# Nanobody design against a bacterial lipoyl-binding domain-containing protein

Target sequence: MSSAGQILVVVPDLGDSVTEATLTHWLAAVGTIVESGEAIAEVEAEKVNIEIPVDTRVRIDRHLVAEGDRVIIGAAIAEVTPVD

Starting nanobody sequence: EVQLLESGGGLVQPGGSLRLSCAASGRISDSYSIGWFRQAPGKGREFVATILLRFGVKYYGDSVKGRFTISRDNSKNTAYLQMNSLRAEDTAVYYCAAAKSQYSIYVSSEYYDYWGQGTQVTVSS

Folding the sequences together gives this model.
Amino acid sequence: MSSAGQILVVVPDLGDSVTEATLTHWLAAVGTIVESGEAIAEVEAEKVNIEIPVDTRVRIDRHLVAEGDRVIIGAAIAEVTPVD
Amino acid sequence: EVQLLESGGGLVQPGGSLRLSCAASGRISDSYSIGWFRQAPGKGREFVATILLRFGVKYYGDSVKGRFTISRDNSKNTAYLQMNSLRAEDTAVYYCAAAKSQYSIYVSSEYYDYWGQGTQVTVSS
């Protein structure tokens, strides 16, 4: 567990007046490697779908929420580890 | 190039409060996060708190959650750490740090590119 939880992907600000969203789809499975800027999840708020990307090349270590869960702005949704 | 300078450290009694400032000189864009770490003698740098500048998302280490609050001013050139209910275990040199991150909270010091020189906080009766 020493490297797990070192990088947490979070729900960004989704626009004015939006305080929560629903995580509708995981786009990247646990154990997969995703490139910088690629989306790992989709959230829906106020009939708008927003993809949440990663900042760097990472492996997905864990999903912290399930599809269908409500999430608030700033909630951690995934733990990831940088990959060279 | 970004230079970071902490201030506001000092000696305080247990239960007291201090407010640390991290002033950035140079360009810090909304693509950055600003974090606080602390280092007690003989220990590694412990994650304290971070704020993602673009979205204002805040995240706290477990040992300080509920007692410390990170914030920034609207000019986006200064971050603050309000430290309440201070304990002897909070004694450390506090460092501010910056990294490129918009969607992720980095809780390990190795992911931060820019570091201040540190400011001492001592909690003692």

The target was a bacterial lipoyl-binding domain-containing protein, or possibly a single domain of it. The site centred on the target strand from Ile7 to Val11, flanked by loop residues Gly5 and Gln6 at one end and Pro12 and Asp13 at the other. Pro53, Asp55, Thr56, Ile73, Gly74 and Pro82 completed the surface. Residues are numbered sequentially along each chain, without an antibody numbering scheme. All structures and effects described here are predictions from a structural model, plausible but not verified by experiment.

In the starting design, the nanobody's CDR3 loop lay along the target strand, with binder Tyr103, Ile105 and Val107 forming backbone-to-backbone hydrogen bonds to target Val10, Leu8 and Gln6, respectively. Binder residues Ser101 through Ser104 hydrogen-bonded to target Asp55, while binder Tyr106 and Tyr111 rested against target Ile7. From CDR2, Phe55 covered target Pro12 and Asp13, Val57 met target Val10 and Gly74, and Tyr59 lay against target Leu8.

Each trial was built on and compared with the reference, meaning the best design up to that point.

## Trial 1: F55E/Y106F

The pair F55E/Y106F was predicted to impair binding severely. In the reference, binder Phe55 in CDR2 covered target Pro12 and Asp13, and binder Tyr106 in CDR3 contacted target Ile7. The mutant could not be placed reliably on the target. Glutamate removed an aromatic face from the proline and would have brought a negative charge near Asp13, both plausible costs, but this trial alone could not divide the loss between the mutations.

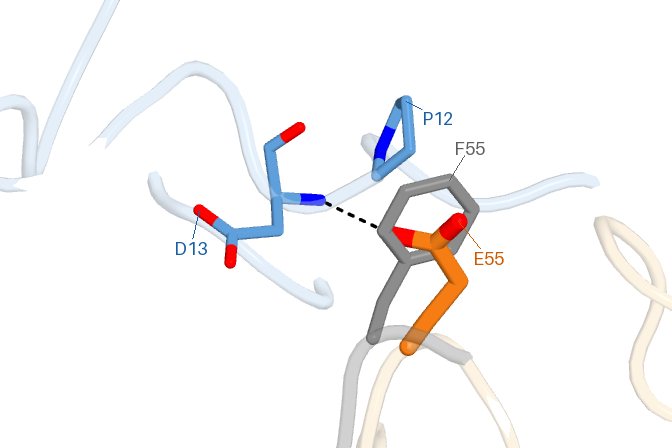
The binder's F55E mutation is shown with the old side chain in gray, the new one in orange, and target Pro12 and Asp13 in blue. In every panel, a dashed line is a polar contact in that particular model; the text counts only contacts that most of the models share.

## Trial 2: Y106F

On its own, Y106F was predicted to be strongly deleterious. Phenylalanine lay against target Ile7 just as tyrosine had, so the contacts did not explain the loss. The residues differ only by a hydroxyl, which may have supported the loop's shape or suited its polar surroundings. Since this mutation was enough for a large loss, the previous trial could not establish the effect of F55E.

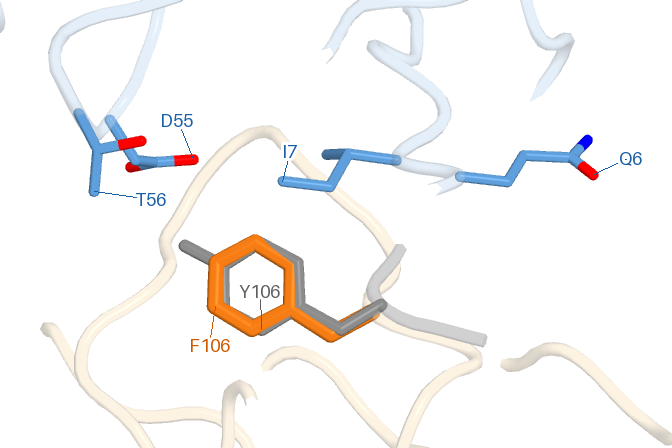
Binder mutation Y106F is shown with target Gln6, Ile7, Asp55 and Thr56.

## Trial 3: I105L

I105L, in CDR3, was predicted to impair binding greatly. Leucine kept the backbone hydrogen bond to target Leu8 and added packing against Leu8 and Val10, while binder Tyr111 gained contact with target Gly5. Extra contact therefore did not mean a better design. One possible reason is that isoleucine, branched at its beta carbon, favors the extended backbone needed for strand pairing more than leucine does.

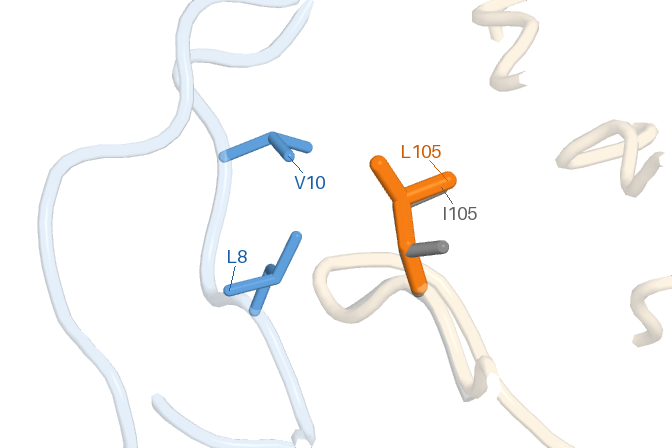
Binder mutation I105L appears beside target Leu8 and Val10.

## Trial 4: Y103A

The prediction for Y103A was strongly deleterious. In the reference, this CDR3 tyrosine nestled against target Pro12, Pro53 and Asp55, and its backbone bonded to target Val10 and Asp55. With alanine, no dependable bound arrangement emerged. Aromatic rings stack well against prolines, so the ring probably anchored the segment and held its backbone in position.

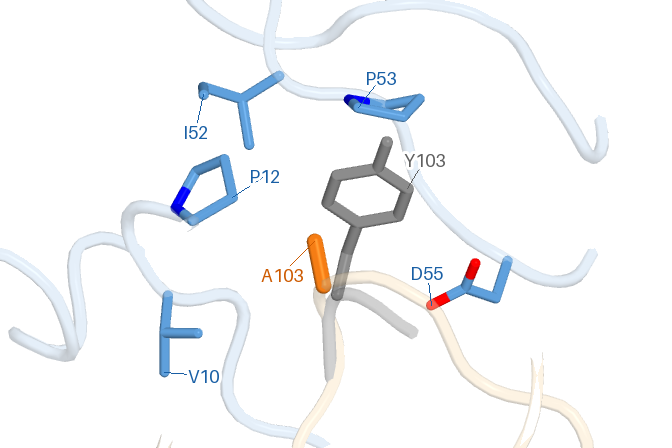
Y103A on the binder is shown among target Val10, Pro12, Ile52, Pro53 and Asp55.

## Trial 5: L52I/Y106D

Together, L52I and Y106D were predicted to impair binding substantially. Binder position 52, in CDR2, only grazed target Val10 with either side chain. At binder position 106, the tyrosine's packing against target Ile7 gave way to faint contact with Gln6 and Ile7. A short, charged aspartate is a poor cover for a hydrophobic residue, making Y106D the likelier cause, although it was not tested alone.

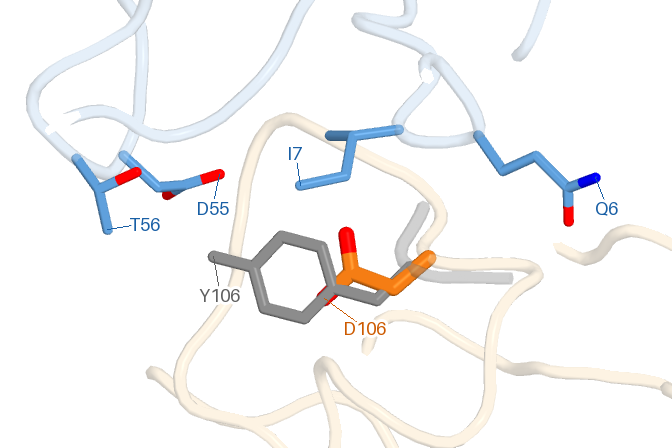
Binder mutation Y106D is drawn with target Gln6, Ile7, Asp55 and Thr56.

## Trial 6: S101G/Y106W

S101G/Y106W was predicted to be highly deleterious. Binder Ser101 had hydrogen-bonded to target Asp55 and binder Tyr106 had leaned on target Ile7, but the mutant's position was too uncertain to assign contacts. Glycine may have loosened CDR3, or tryptophan may have been too bulky for the tyrosine's place. The two effects could not be separated.

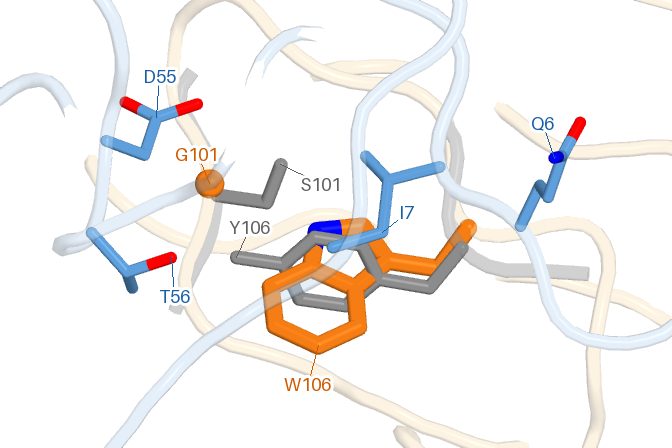
Binder mutations Y106W and S101G are shown with target Gln6, Ile7, Asp55 and Thr56.

## Trial 7: Y59N/Y103Q

A large impairment of binding was predicted for Y59N/Y103Q. The mutations removed the CDR2 ring that lay against target Leu8 and the CDR3 ring that met target Pro12, Pro53 and Asp55, and no convincing complex resulted. Smaller, polar amides would be expected to cover leucine and proline poorly, though the share of each mutation was unknown.

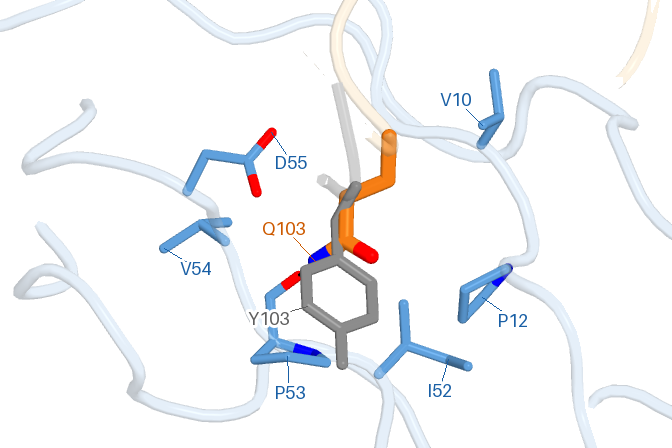
Binder mutation Y103Q appears with target Val10, Pro12, Ile52, Pro53, Val54 and Asp55.

## Trial 8: S108G

S108G was predicted to improve binding, and the mutant replaced the starting design as the reference. This CDR3 position, just past the paired segment, only brushed target Gln6 before and after, so no new contact accounted for the gain. Glycine can adopt backbone angles that are unfavorable for other residues, and it may have eased the loop's turn away from the target strand.

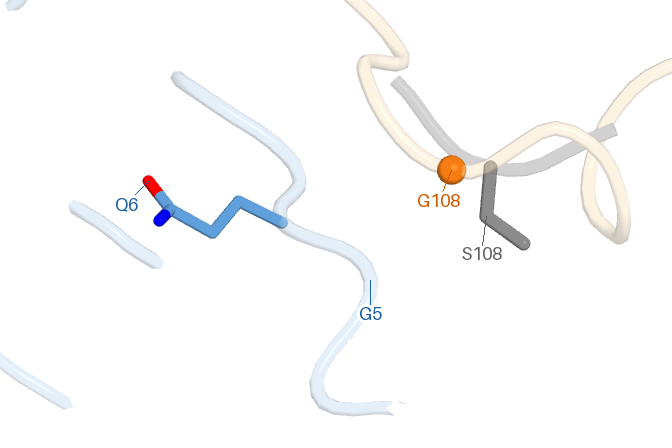
Binder mutation S108G is shown near target Gly5 and Gln6.

## Trial 9: D30S

Added to the reference that now carried S108G, D30S was predicted to be neutral and was not retained. Neither aspartate nor serine at this CDR1 position made a persistent contact with the target, which suggested that the negative charge there mattered little.

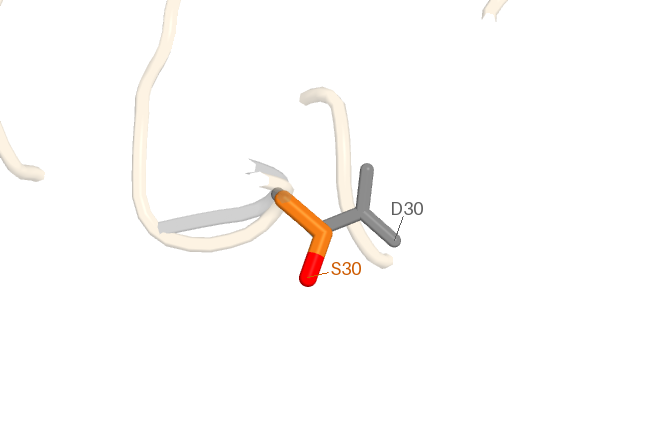
Binder mutation D30S is shown with no target residue close enough to draw.

## Trial 10: Y111V

Y111V was predicted to impair binding sharply. The tyrosine, late in CDR3, had spanned target Ile7 and Pro82. Valine kept contact with Pro82 and met target Gly5, but lost Ile7. Hydrophobic character alone was apparently insufficient, and the reach of the aromatic side chain was probably needed to cover this patch.

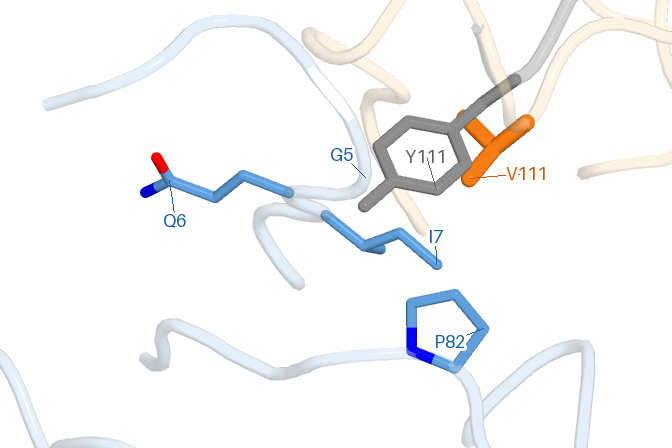
Y111V on the binder is drawn with target Gly5, Gln6, Ile7 and Pro82.

## Trial 11: R54K

Little change in binding was predicted for R54K, so the reference stood. Although next to binder Phe55 in CDR2, this position did not engage the target consistently as either arginine or lysine. The exchange also preserved the positive charge, leaving little reason for a difference.

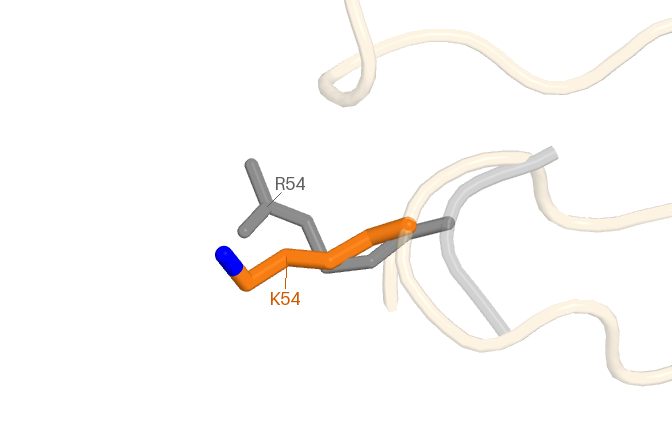
Binder mutation R54K appears without target residues, as none lies near enough.

## Trial 12: Y103I

The mutation Y103I was predicted to be severely deleterious. In place of the tyrosine's fit against target Pro12, Pro53 and Asp55, there was no well-defined complex. Isoleucine offers more hydrophobic bulk than alanine but did not rescue the position, suggesting that the flat ring, its length or its hydroxyl mattered.

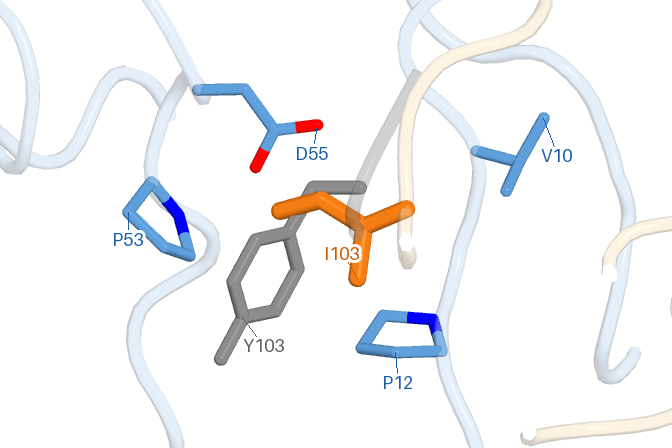
Binder mutation Y103I is shown with target Val10, Pro12, Pro53 and Asp55.

## Trial 13: S101N/Q102P

In combination, S101N and Q102P were predicted to impair binding greatly. Binder Ser101 and the backbone of binder Gln102 had hydrogen-bonded to target Asp55. Both replacements still touched the aspartate, but neither bonded to it. Proline lacks the backbone NH that a carboxylate can accept a bond from, and it also restricts loop shape. That offered a plausible explanation, but asparagine may have contributed too.

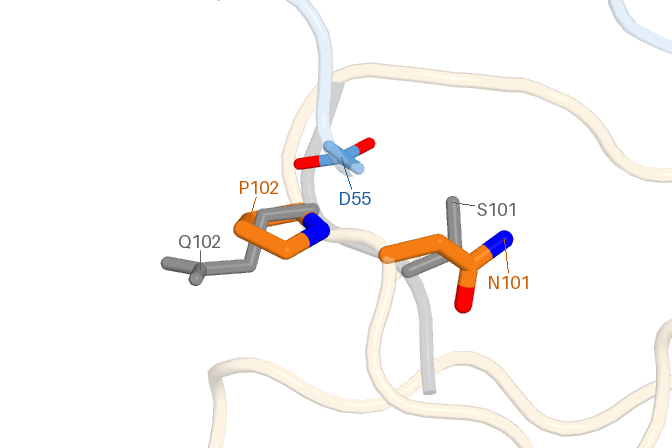
Binder mutations S101N and Q102P are drawn beside target Asp55.

## Trial 14: Y103S

For Y103S, the predicted effect was strongly deleterious. The model gave no trustworthy placement once the ring against target Pro12 and Pro53 was gone. Serine retains a hydroxyl, but on a far shorter side chain. Taken with the alanine and isoleucine results, this suggested that neither a small polar group nor an aliphatic one could stand in for tyrosine.

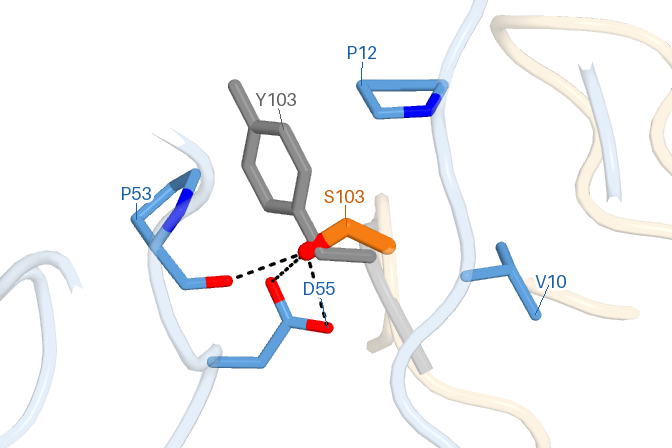
Y103S on the binder appears with target Val10, Pro12, Pro53 and Asp55.

## Trial 15: S101R/G108N

S101R/G108N was predicted to impair binding severely. In the reference, binder Ser101 bonded to target Asp55 and binder Gly108 skimmed target Gln6, whereas the mutant had no reliable binding mode. Arginine could in principle pair with the aspartate, but it may have crowded the loop. Losing glycine's freedom at position 108 was another possible cause, and neither was isolated.

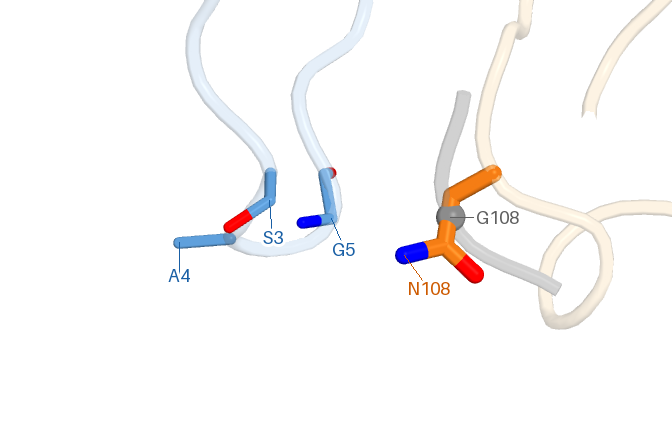
Binder mutation G108N is shown with target Ser3, Ala4 and Gly5.

## Trial 16: S31G/I34M

The CDR1 pair S31G/I34M was predicted to be neutral and was not carried forward. Neither position held a lasting contact with the target before or after mutation. As with D30S, the result was consistent with CDR1 playing little direct part at this site.

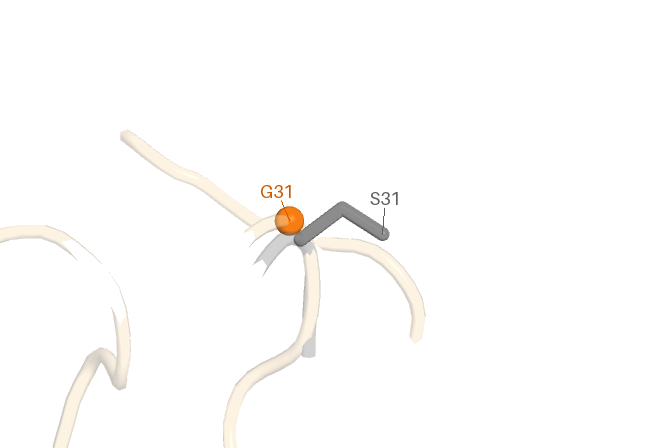
Binder mutation S31G is shown with no target residue within drawing distance.

## Trial 17: A99L/S101A

A99L/S101A was predicted to be beneficial, and both CDR3 mutations entered the reference. Binder position 99 had no sustained target contact as alanine or leucine. At binder position 101, alanine gave up the serine's hydrogen bond to target Asp55 and kept only a glancing contact. The contacts thus did not explain the gain. Leucine may have braced the loop from within, or alanine may have suited its conformation, but neither mutation could be credited alone.

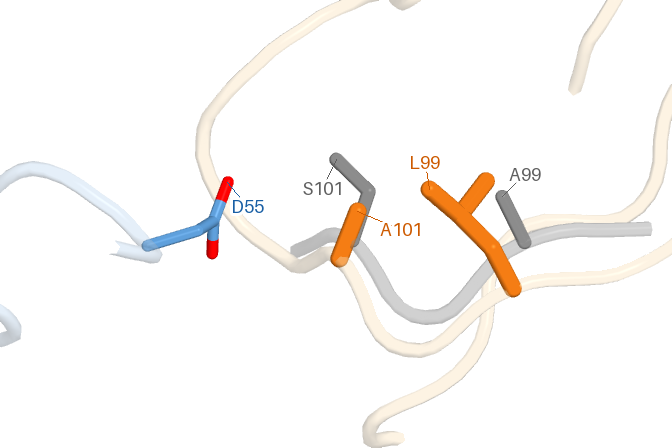
Binder mutations S101A and A99L are drawn with target Asp55.

## The final design: A99L/S101A/S108G

The best design overall carried A99L/S101A/S108G and was predicted to bind far better than the starting nanobody.

Final sequence: EVQLLESGGGLVQPGGSLRLSCAASGRISDSYSIGWFRQAPGKGREFVATILLRFGVKYYGDSVKGRFTISRDNSKNTAYLQMNSLRAEDTAVYYCAALKAQYSIYVGSEYYDYWGQGTQVTVSS

Its interface was modelled with confidence and preserved the original strand pairing. Binder Tyr111 now also lay against target Gly5 and hydrogen-bonded to its backbone, while binder Val57 retained its packing with target Gly74 but not Val10.

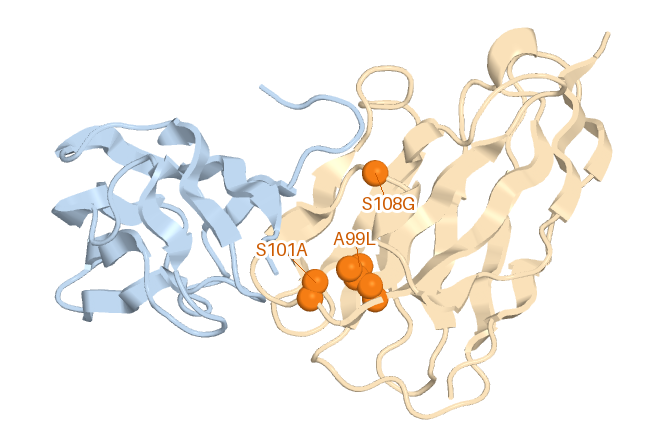
The whole final complex is shown with the target in pale blue, the binder in pale orange, and side chains that differ from the start as orange spheres.

## What this target wants from a binder

The predictions favor an extended CDR3 whose backbone at positions 103, 105 and 107 pairs with target Val10, Leu8 and Gln6. Beta-branched isoleucine is preferred over leucine at binder position 105. Target Asp55 is held by the backbone of binder residues 102 to 104 and the Ser104 side chain, while the bond from Ser101 was dispensable, at least alongside Leu99.

They also favor tyrosine at binder position 103 against target Pro12 and Pro53, at 106 against target Ile7, and at 111 across target Gly5, Ile7 and Pro82. In CDR2, Phe55, Val57 and Tyr59 supply further hydrophobic contact, although none was tested alone.

The predicted gains came from the edges of the CDR3 contact segment, with glycine at 108 and with leucine at 99 combined with alanine at 101. The mutations tried in CDR1 and at binder position 54 made little difference. The predictions argue against replacing the interface tyrosines of CDR3, even with phenylalanine at 106, and, more tentatively, against proline at 102 or a large side chain at 101.